The proline that closes the target's chain is the most distinctive residue of the site: a rigid, greasy end to a short tail, lying near two helices rich in charge. The target is a putative polyketide cyclase, or possibly one domain of it, and its sequence is MAGHTENEITIAAPVDLVWDMTNDLERWPELFSEYASCEVLSREANTVTFRLTMHPDENGKVWSWVSERTADREKLVVRARRVETGPFEYMNIVWEYEETPDGTRMHWTQDFAMKPDAPVDDAGMTDIINRNSPIQMALIRDRIEEVSCTTP

That proline is P152, and the tail before it runs through C149, T150 and T151. One neighbouring helix carries R143, E146, V147 and S148. Across the site, D16, L17, D20 and M21 form a mixed acidic and greasy surface, with D24, R27, E30 and L31 beyond. A binder therefore meets negative charge, two arginines and scattered hydrophobic patches.

The binder is a nanobody, numbered sequentially along the chain shown rather than by an antibody scheme. The starting design is QVQLQESGGGLVQAGDSLRLSCAASGRSIRRLIMGWFRQAPGKEREFVAASGWRSKYADSVKGRFTISRNNAKNTVYLQMNSLKPEDTAVYYCVAKDIWSRGAVSDPESWSYWGQGTQVTVSS

In silico complex, binder last:
């Protein structure tokens, strides 16, 4: 009934760098090819409310929504949810980071359900996320590894 | 908005060791790429080392120099062993934002420069 995705990548970089770059929300357009802007609306303790705006899709539609994310640097976990749910009944996200001998493993979990009138159902959105997330993760990896592995 | 202060330079004999320190203020070095350049009289600024996941070194110093950092003290170090007369130069601590692009060997890619510390290696 509901949708669930898990995607992960290993980044050859220290966990502090991966955490700092992936949690610098105002720089997300430099990490994600999908986002045109990320605007912080408020910050309260470890919780940030922010607006994401995507580049126009294949049909020229611009998607934008407000989300909330809470970062726990000590546990290396970020939890987020859509506040403006749009086509979702709900969209809940967990990012987990783990130090490994090869660098940092970054793991994204998404749990969601689509509204009945949404343009795609749970299975359709699952396919979209599972196609898009690995692409975005690879771009993020490559960008961070540029910083981490710079050569003279 | 980032200030870099080198220390530890001086006059030494060939074969000696010397450790340079660079204290940073204004921003945490956790969010910076840190490095060292040097400039001998009459020569261009030359890349020495950059601190990263795998630190990078100029070929002329590999195996003799080691860059390290202490994020808690906001300080970066350059340990220089087996010093040679050709290592004589003013040594500059350098920094740039982790989001900056550009090769570490390019002096123009670095946003922040210290005032330099003189290292002189006599025969």
């Amino acid at each position: 009934m509901a949708g669930h995705t898990e995607n992960e990548i290993t980044i050859a970089a220290p966990v502090d760098l991966v955490w700092d770059m992936t949690n610098d929300l105002e720089r997300w357009p430099e990490l994600f090819s999908e986002y045109a802007s990320c605007e912080v609306l408020s910050r309260e303790a470890n919780t940030v409310t922010f607006r994401l705006t995507m580049h126009p899709d294949e049909n020229g539609k611009v998607w934008s929504w407000v989300s909330e994310r809470t970062a726990d640097r000590e546990k290396l976990v970020v939890r987020a949810r859509r506040v403006e749910t749009g086509p979702f009944e709900y969209m809940n996200i967990v990012w987990e980071y783990e130090e490994t001998p090869d660098g940092t493993r970054m793991h994204w979990t998404q749990d969601f359900a689509m509204k009945p009138d949404a343009p795609v159902d749970d299975a359709g959105m699952t396919d979209i996320i599972n196609r898009n997330s690995p692409i975005q993760m690879a771009l993020i990896r490559d960008r961070i590894e540029e910083v981490s592995c710079t050569t003279p | 908005q980032v200030q870099l202060q080198e220390s530890g330079g001086g006059l030494v004999q060939a074969g000696d060791s010397l450790r340079l320190s660079c204290a940073a203020s204004g921003r945490s070095i956790r969010r910076l790429i840190m490095g060292w350049f040097r400039q001998a009289p009459g020569k261009e600024r030359e890349f020495v080392a950059a601190s990263g996941w795998r630190s990078k070194y100029a070929d002329s110093v590999k195996g003799r120099f080691t860059i390290s950092r202490n994020n808690a003290k906001n300080t970066v170090y350059l340990q220089m062993n087996s010093l040679k007369p050709e290592d004589t130069a003013v040594y500059y601590c350098v920094a740039k934002d982790i989001w900056s692009r550009g090769a570490v060997s390019d002096p123009e890619s670095w946003s922040y420069w210290g005032q330099g510390t003189q290292v002189t290696v006599s025969s």

Structures and outcomes alike are computed here, so every statement about binding is an inference and not an observation. The starting design has no reliable modelled pose, so its own contacts cannot be described.

The first step makes two mutations, W53Y in CDR2 and A103K in CDR3. What W53 and A103 touch beforehand is unknown. In the W53Y/A103K variant, the interaction with the target is predicted to be strengthened, and the pair is carried forward. Y53 now lies against D16 and L17 and hydrogen-bonds to D20, whereas K103 finds no steady partner. Tyrosine's polar hydroxyl plausibly suits this acidic patch, though the two mutations are not separated.

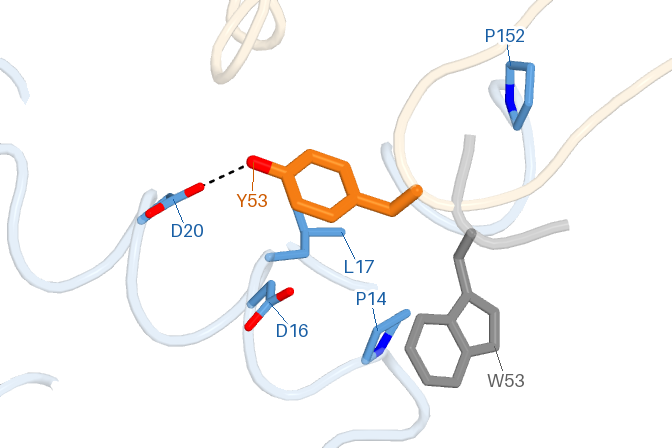
W53Y, with the old side chain in gray, the new one in orange and target residues P14, D16, L17, D20 and P152 in blue. These views use one predicted model apiece and draw its polar contacts as dashes; only those that persist from model to model count as bonds in the text.

The second step combines S55T in CDR2 with W99I in CDR3. S55 has no steady contact. W99 is far busier: it covers M21, D24, R27, E30 and L31, hydrogen-bonds to D24, and makes a backbone hydrogen bond to R143. The entry for the S55T/W99I variant reads: predicted to be an impaired binder. The running best stands. The variant's pose is too uncertain to show new contacts, but isoleucine lacks the broad aromatic ring of tryptophan, a likely part of the loss.

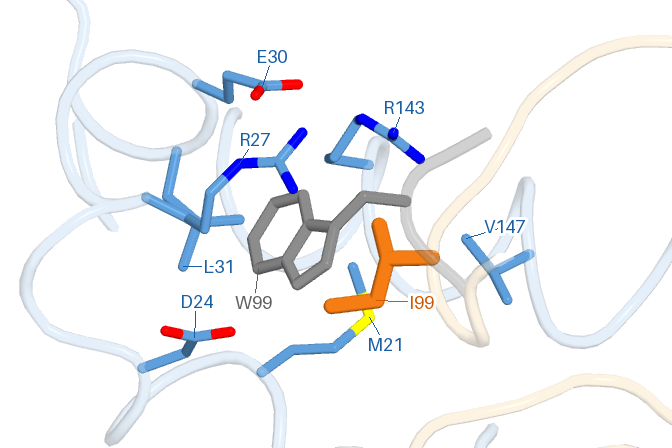
W99I laid onto the earlier pose, beside target residues M21, D24, R27, E30, L31, R143 and V147.

Next come K56Y in CDR2 and V104I in CDR3. K56 rests on P152, and V104 on T151. Under K56Y/V104I, the interface with the target is expected to become stronger, and both mutations are kept. Y56 hydrogen-bonds to the backbone of S148 and leans on T150, which I104 also touches. The binder's F47, in the framework, and S105 now reach P152. Tyrosine can offer both a ring and a polar group here, but the credit remains shared.

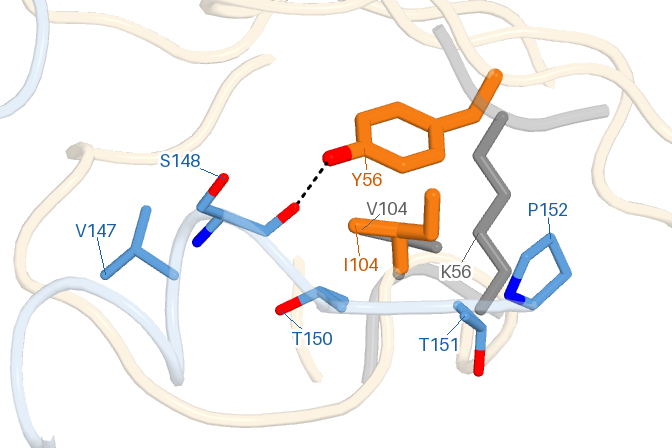
K56Y and V104I beside target residues V147, S148, T150, T151 and P152.

The fourth step makes three mutations: R31N in CDR1, and W99G and I104S in CDR3. R31 only grazes D20 and D24, W99 still holds its wide set of contacts, and I104 rests on T150. Predicted affinity for the R31N/W99G/I104S variant goes down, and by a large margin, so the running best is unchanged. No dependable pose survives. Glycine has no side chain with which to replace the tryptophan ring, which probably contributes, although the other two mutations may share the blame.

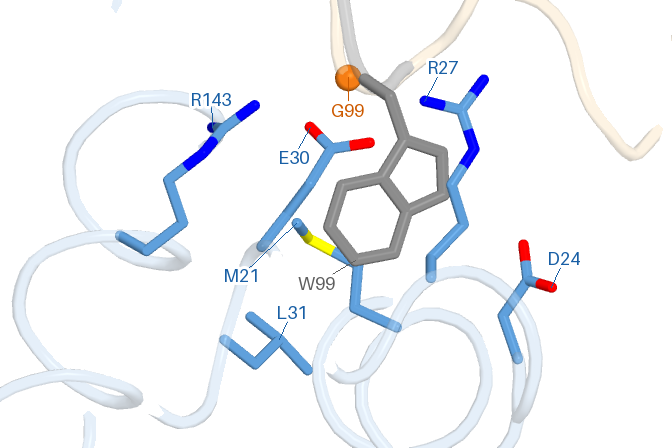
W99G laid onto the earlier pose, beside target residues M21, D24, R27, E30, L31 and R143.

S105F is then tried alone in CDR3, where S105 touches P152. Assessed computationally, the S105F binder performs about like the running best, and the mutation is not adopted. F105 meets the same proline. The larger aromatic group adds no new target partner here, in keeping with the flat result.

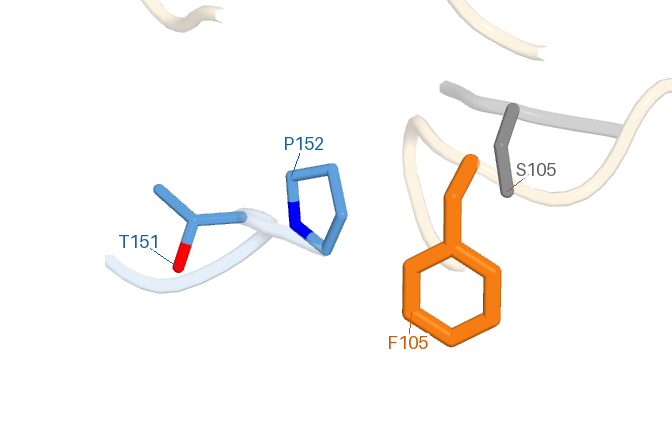
S105F beside target residues T151 and P152.

The sixth step pairs Y53W in CDR2 with K103R in CDR3. Y53 sits among P14, D16, L17 and D20 and hydrogen-bonds to D20; K103 has only a faint contact with T150. With the running best as the baseline, Y53W/K103R is predicted to lower affinity for the target greatly. It is set aside, and its pose is unreliable. Since arginine keeps the positive charge of lysine, the loss of tyrosine's hydroxyl is the more likely cause, but the pair does not prove it.

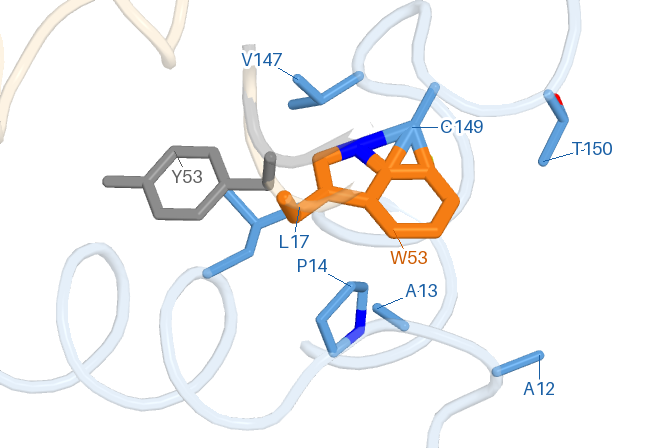
Y53W beside target residues A12, A13, P14, L17, V147, C149 and T150.

S55T now returns, together with W99F and S105F. S55 still lacks a steady contact, W99 keeps its broad contacts and both hydrogen bonds, and S105 rests on P152. In the S55T/W99F/S105F variant, the interaction with the target is predicted to be strengthened, and all three mutations are carried forward. F99 gives up L31 and the hydrogen bond to D24 but keeps M21, D24, R27, E30 and the backbone bond to R143. F105 spreads over T150, T151 and P152, and I98 gains M21. T55 touches nothing steadily. The wider hydrophobic contact may help, but no single mutation can claim the gain.

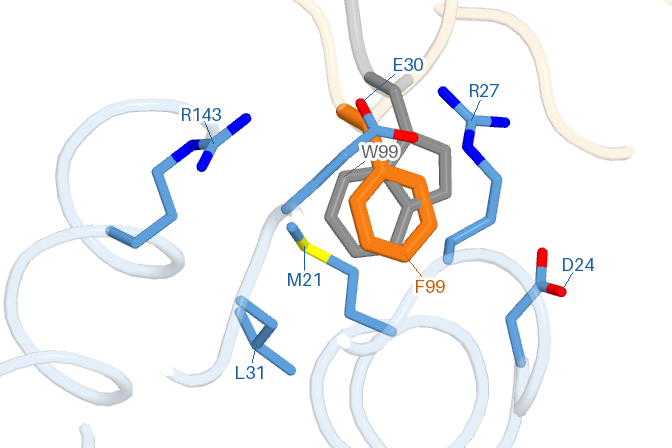
W99F beside target residues M21, D24, R27, E30, L31 and R143.

Y53G tests CDR2 position 53 by itself. Y53 lies against D16, L17 and D20, with its hydrogen bond to D20. The verdict for the Y53G variant is a severely impaired binder, as predicted, and Y53 stays. The pose is no longer trustworthy. Glycine can supply neither the ring nor the hydroxyl, and here the large loss belongs to this position alone.

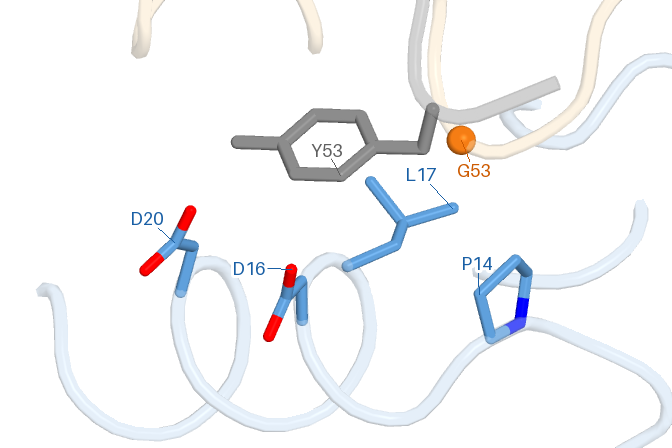
Y53G beside target residues P14, D16, L17 and D20.

F99W restores tryptophan at the CDR3 position where F99 covers M21, D24, R27 and E30 and its backbone bonds to R143. Under F99W, the interface is expected to become neither stronger nor weaker, and F99 is retained. W99 recovers L31 and the hydrogen bond to D24, but D97 loses its salt bridge with R27 and I98 its contact with M21. These gains and losses plausibly offset each other; either aromatic residue appears to serve.

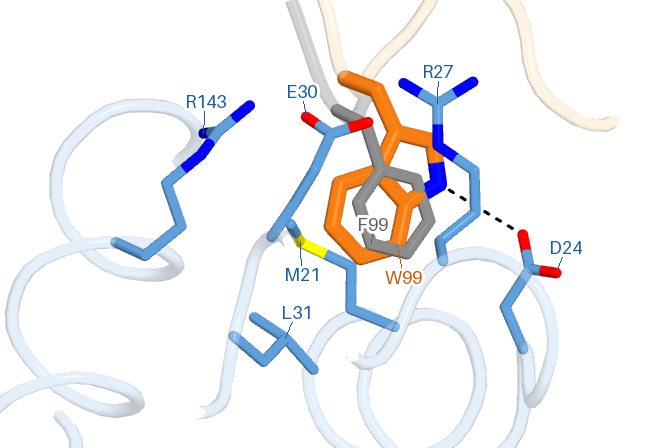
F99W beside target residues M21, D24, R27, E30, L31 and R143.

The tenth step changes two CDR2 tyrosines, with Y53A and Y56K. Y53 holds D16, L17 and D20, while Y56 hydrogen-bonds to the backbone of S148 and touches T150. Predicted affinity for the Y53A/Y56K variant goes down sharply, and neither mutation is kept. No reliable pose remains. Alanine's small side chain cannot replace the ring and hydroxyl at position 53; how much Y56K adds to the damage is unresolved.

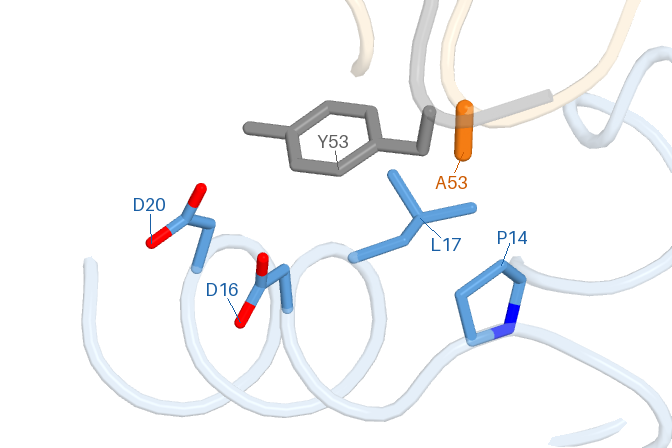
Y53A beside target residues P14, D16, L17 and D20.

R101Y addresses a mixed-charge spot in CDR3. R101 forms a salt bridge with E146 while lying against R143, whose like charge is an apparent cost. Modelled with R101Y, the binder underperforms the running best by a wide margin, and R101 is retained. The new pose is uncertain. Tyrosine is neutral and cannot replace the salt bridge, which suggests that the attraction to E146 outweighs the repulsion from R143.

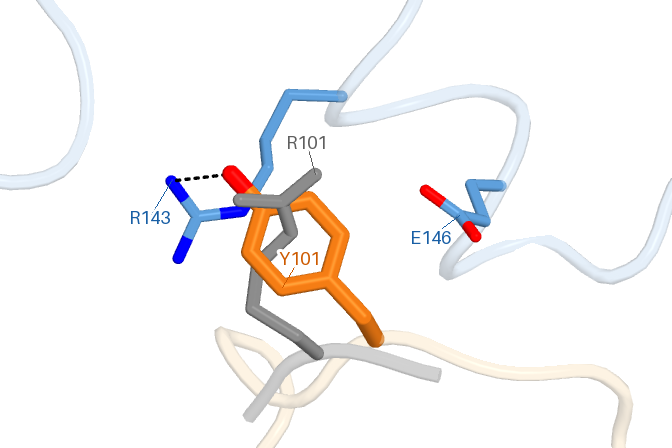
R101Y beside target residues R143 and E146.

Three CDR3 mutations follow: S100I, R101E and F105H. S100 has no steady contact, R101 holds E146 and R143 as before, and F105 covers T150, T151 and P152. With the running best as the baseline, S100I/R101E/F105H is predicted to lower affinity drastically. The running best remains in place, and the variant has no dependable contacts. Glutamate puts a negative charge where E146 is already negative, a probable contributor, though three simultaneous mutations blur the cause.

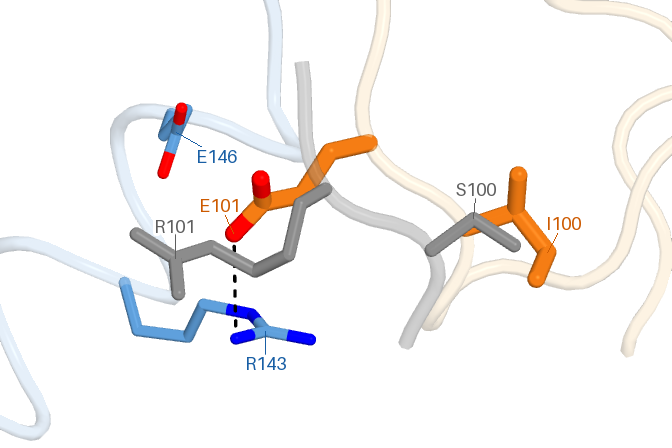
S100I and R101E beside target residues R143 and E146.

R101P and F105Y are next, replacing the same arginine and the phenylalanine that covers the target's tail. In the R101P/F105Y variant, the interaction with the target is predicted to be greatly weakened, and both old residues stay. The pose is again unreliable. Proline carries no charge with which to hold E146, so the loss at position 101 is a reasonable suspect; the effect of F105Y cannot be read separately.

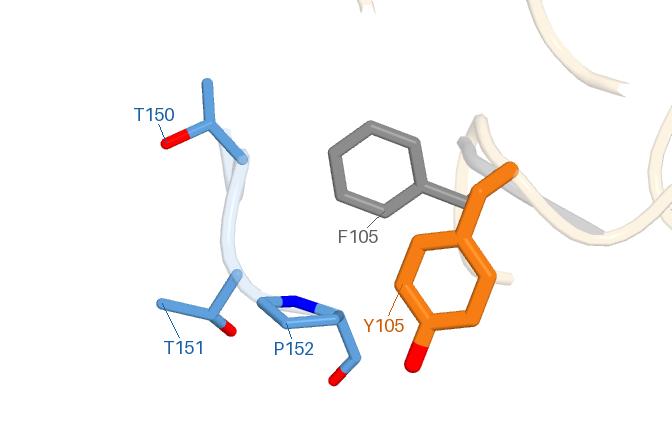
F105Y laid onto the earlier pose, beside target residues T150, T151 and P152.

R31N in CDR1 is now joined by R101M in CDR3. R31 lies against D20 and forms a salt bridge with it, while R101 pairs with E146. The computed verdict for the R31N/R101M variant is a badly impaired binder, and it is rejected. No firm contacts can be assigned. Both replacements are neutral, so two charge pairings are put at risk together, and their shares cannot be told apart.

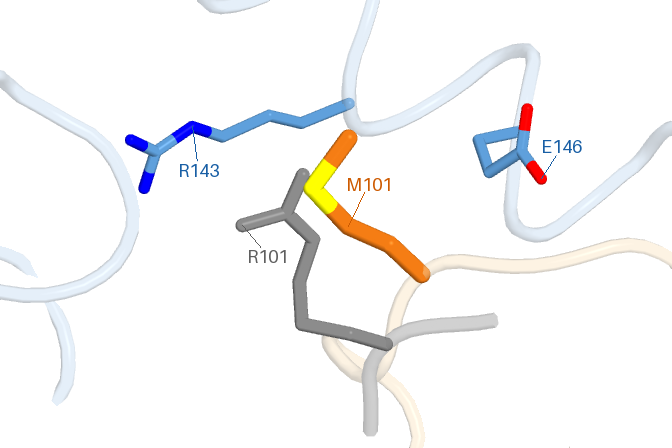
R101M beside target residues R143 and E146.

W110Y alters a residue late in CDR3 that has no steady contact with the target. Under W110Y, the interface is expected to become much stronger, and the mutation is carried forward. Y110 does not touch the target steadily either. Elsewhere, R54 gains T150 and K103 gains C149. These modest additions do not explain so large a gain; an indirect effect on the loop is possible but not shown.

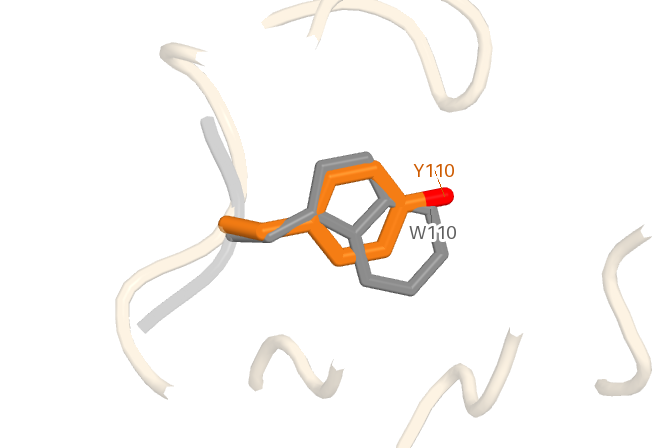
W110Y, with no target residue close enough to be drawn.

R31K keeps a positive charge in CDR1, where R31 touches D20 and forms salt bridges with D20 and D24. Predicted affinity for the R31K variant stays about the same, and R31 is retained. K31 still touches D20 but loses both salt bridges. R30 forms one with D20 instead, and Y53 gains P14. This substitution by a neighbouring arginine may explain the balance.

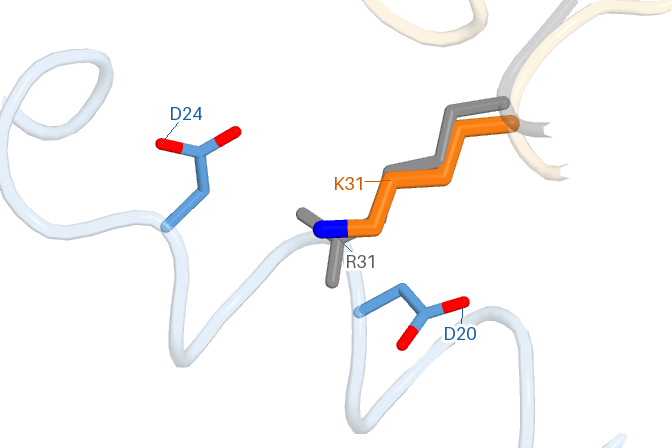
R31K beside target residues D20 and D24.

The next step joins R30Q in CDR1 to I98L and F99V in CDR3. R30 has no steady contact, I98 touches L17 and M21, and F99 covers M21, D24 and R27 with its backbone bond to R143. As computed, the R30Q/I98L/F99V binder falls far below the running best, which stands. The pose is not dependable. Valine is smaller than phenylalanine and has no ring, a likely part of the loss, but the three effects are not isolated.

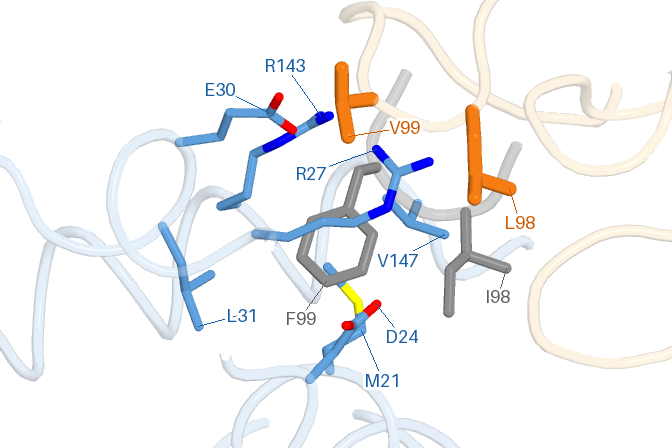
I98L and F99V beside target residues M21, D24, R27, E30, L31, R143 and V147.

R30H and F99T are then made together, with R30 still free of steady contact and F99 in the same place. With the running best as the baseline, R30H/F99T is predicted to lower affinity by a large margin, and it is not kept. Again no firm contacts emerge. Threonine is small, partly polar and not aromatic, which probably suits M21 poorly; any share due to R30H is unknown.

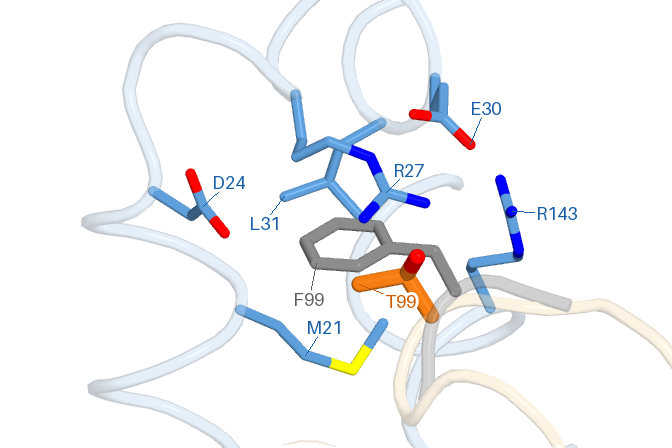
F99T laid onto the earlier pose, beside target residues M21, D24, R27, E30, L31 and R143.

The running best after W110Y is thus the overall best, predicted to bind far more strongly than the starting design. Its sequence is QVQLQESGGGLVQAGDSLRLSCAASGRSIRRLIMGWFRQAPGKEREFVAASGYRTYYADSVKGRFTISRNNAKNTVYLQMNSLKPEDTAVYYCVAKDIFSRGKIFDPESYSYWGQGTQVTVSS

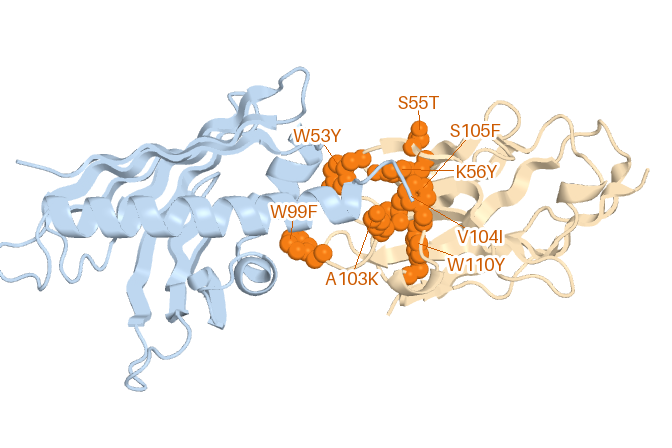
The whole final complex, with the target in pale blue, the binder in pale orange and the side chains that differ from the start as orange spheres.

For this target, the predictions favor a tyrosine at position 53, facing D16, L17 and D20: glycine alone is costly, and tryptophan and alanine fail in combinations. Position 99 calls for an aromatic side chain over M21, D24 and R27. Phenylalanine and tryptophan score alike, whereas isoleucine, glycine, valine and threonine appear only in losing combinations. Position 101 favors arginine, to pair with E146 despite R143; the neutral tyrosine is costly alone.

Support is softer elsewhere. Position 31 accepts arginine or lysine near D20, while asparagine is never tested alone. Y56 suits S148 and T150, and F105 suits the tail ending in P152, but their separate contributions are unsettled. K103 reaches C149 and the backbone of P152 in the final model, and R54, never varied, reaches P14, T150 and the backbone of A12. Y110 is favored without touching the target, a reminder that contacts alone do not account for every gain. The clearest things to avoid are stripping the side chain from position 53 and removing the positive charge at position 101; losing the aromatic ring at position 99 also looks unwise.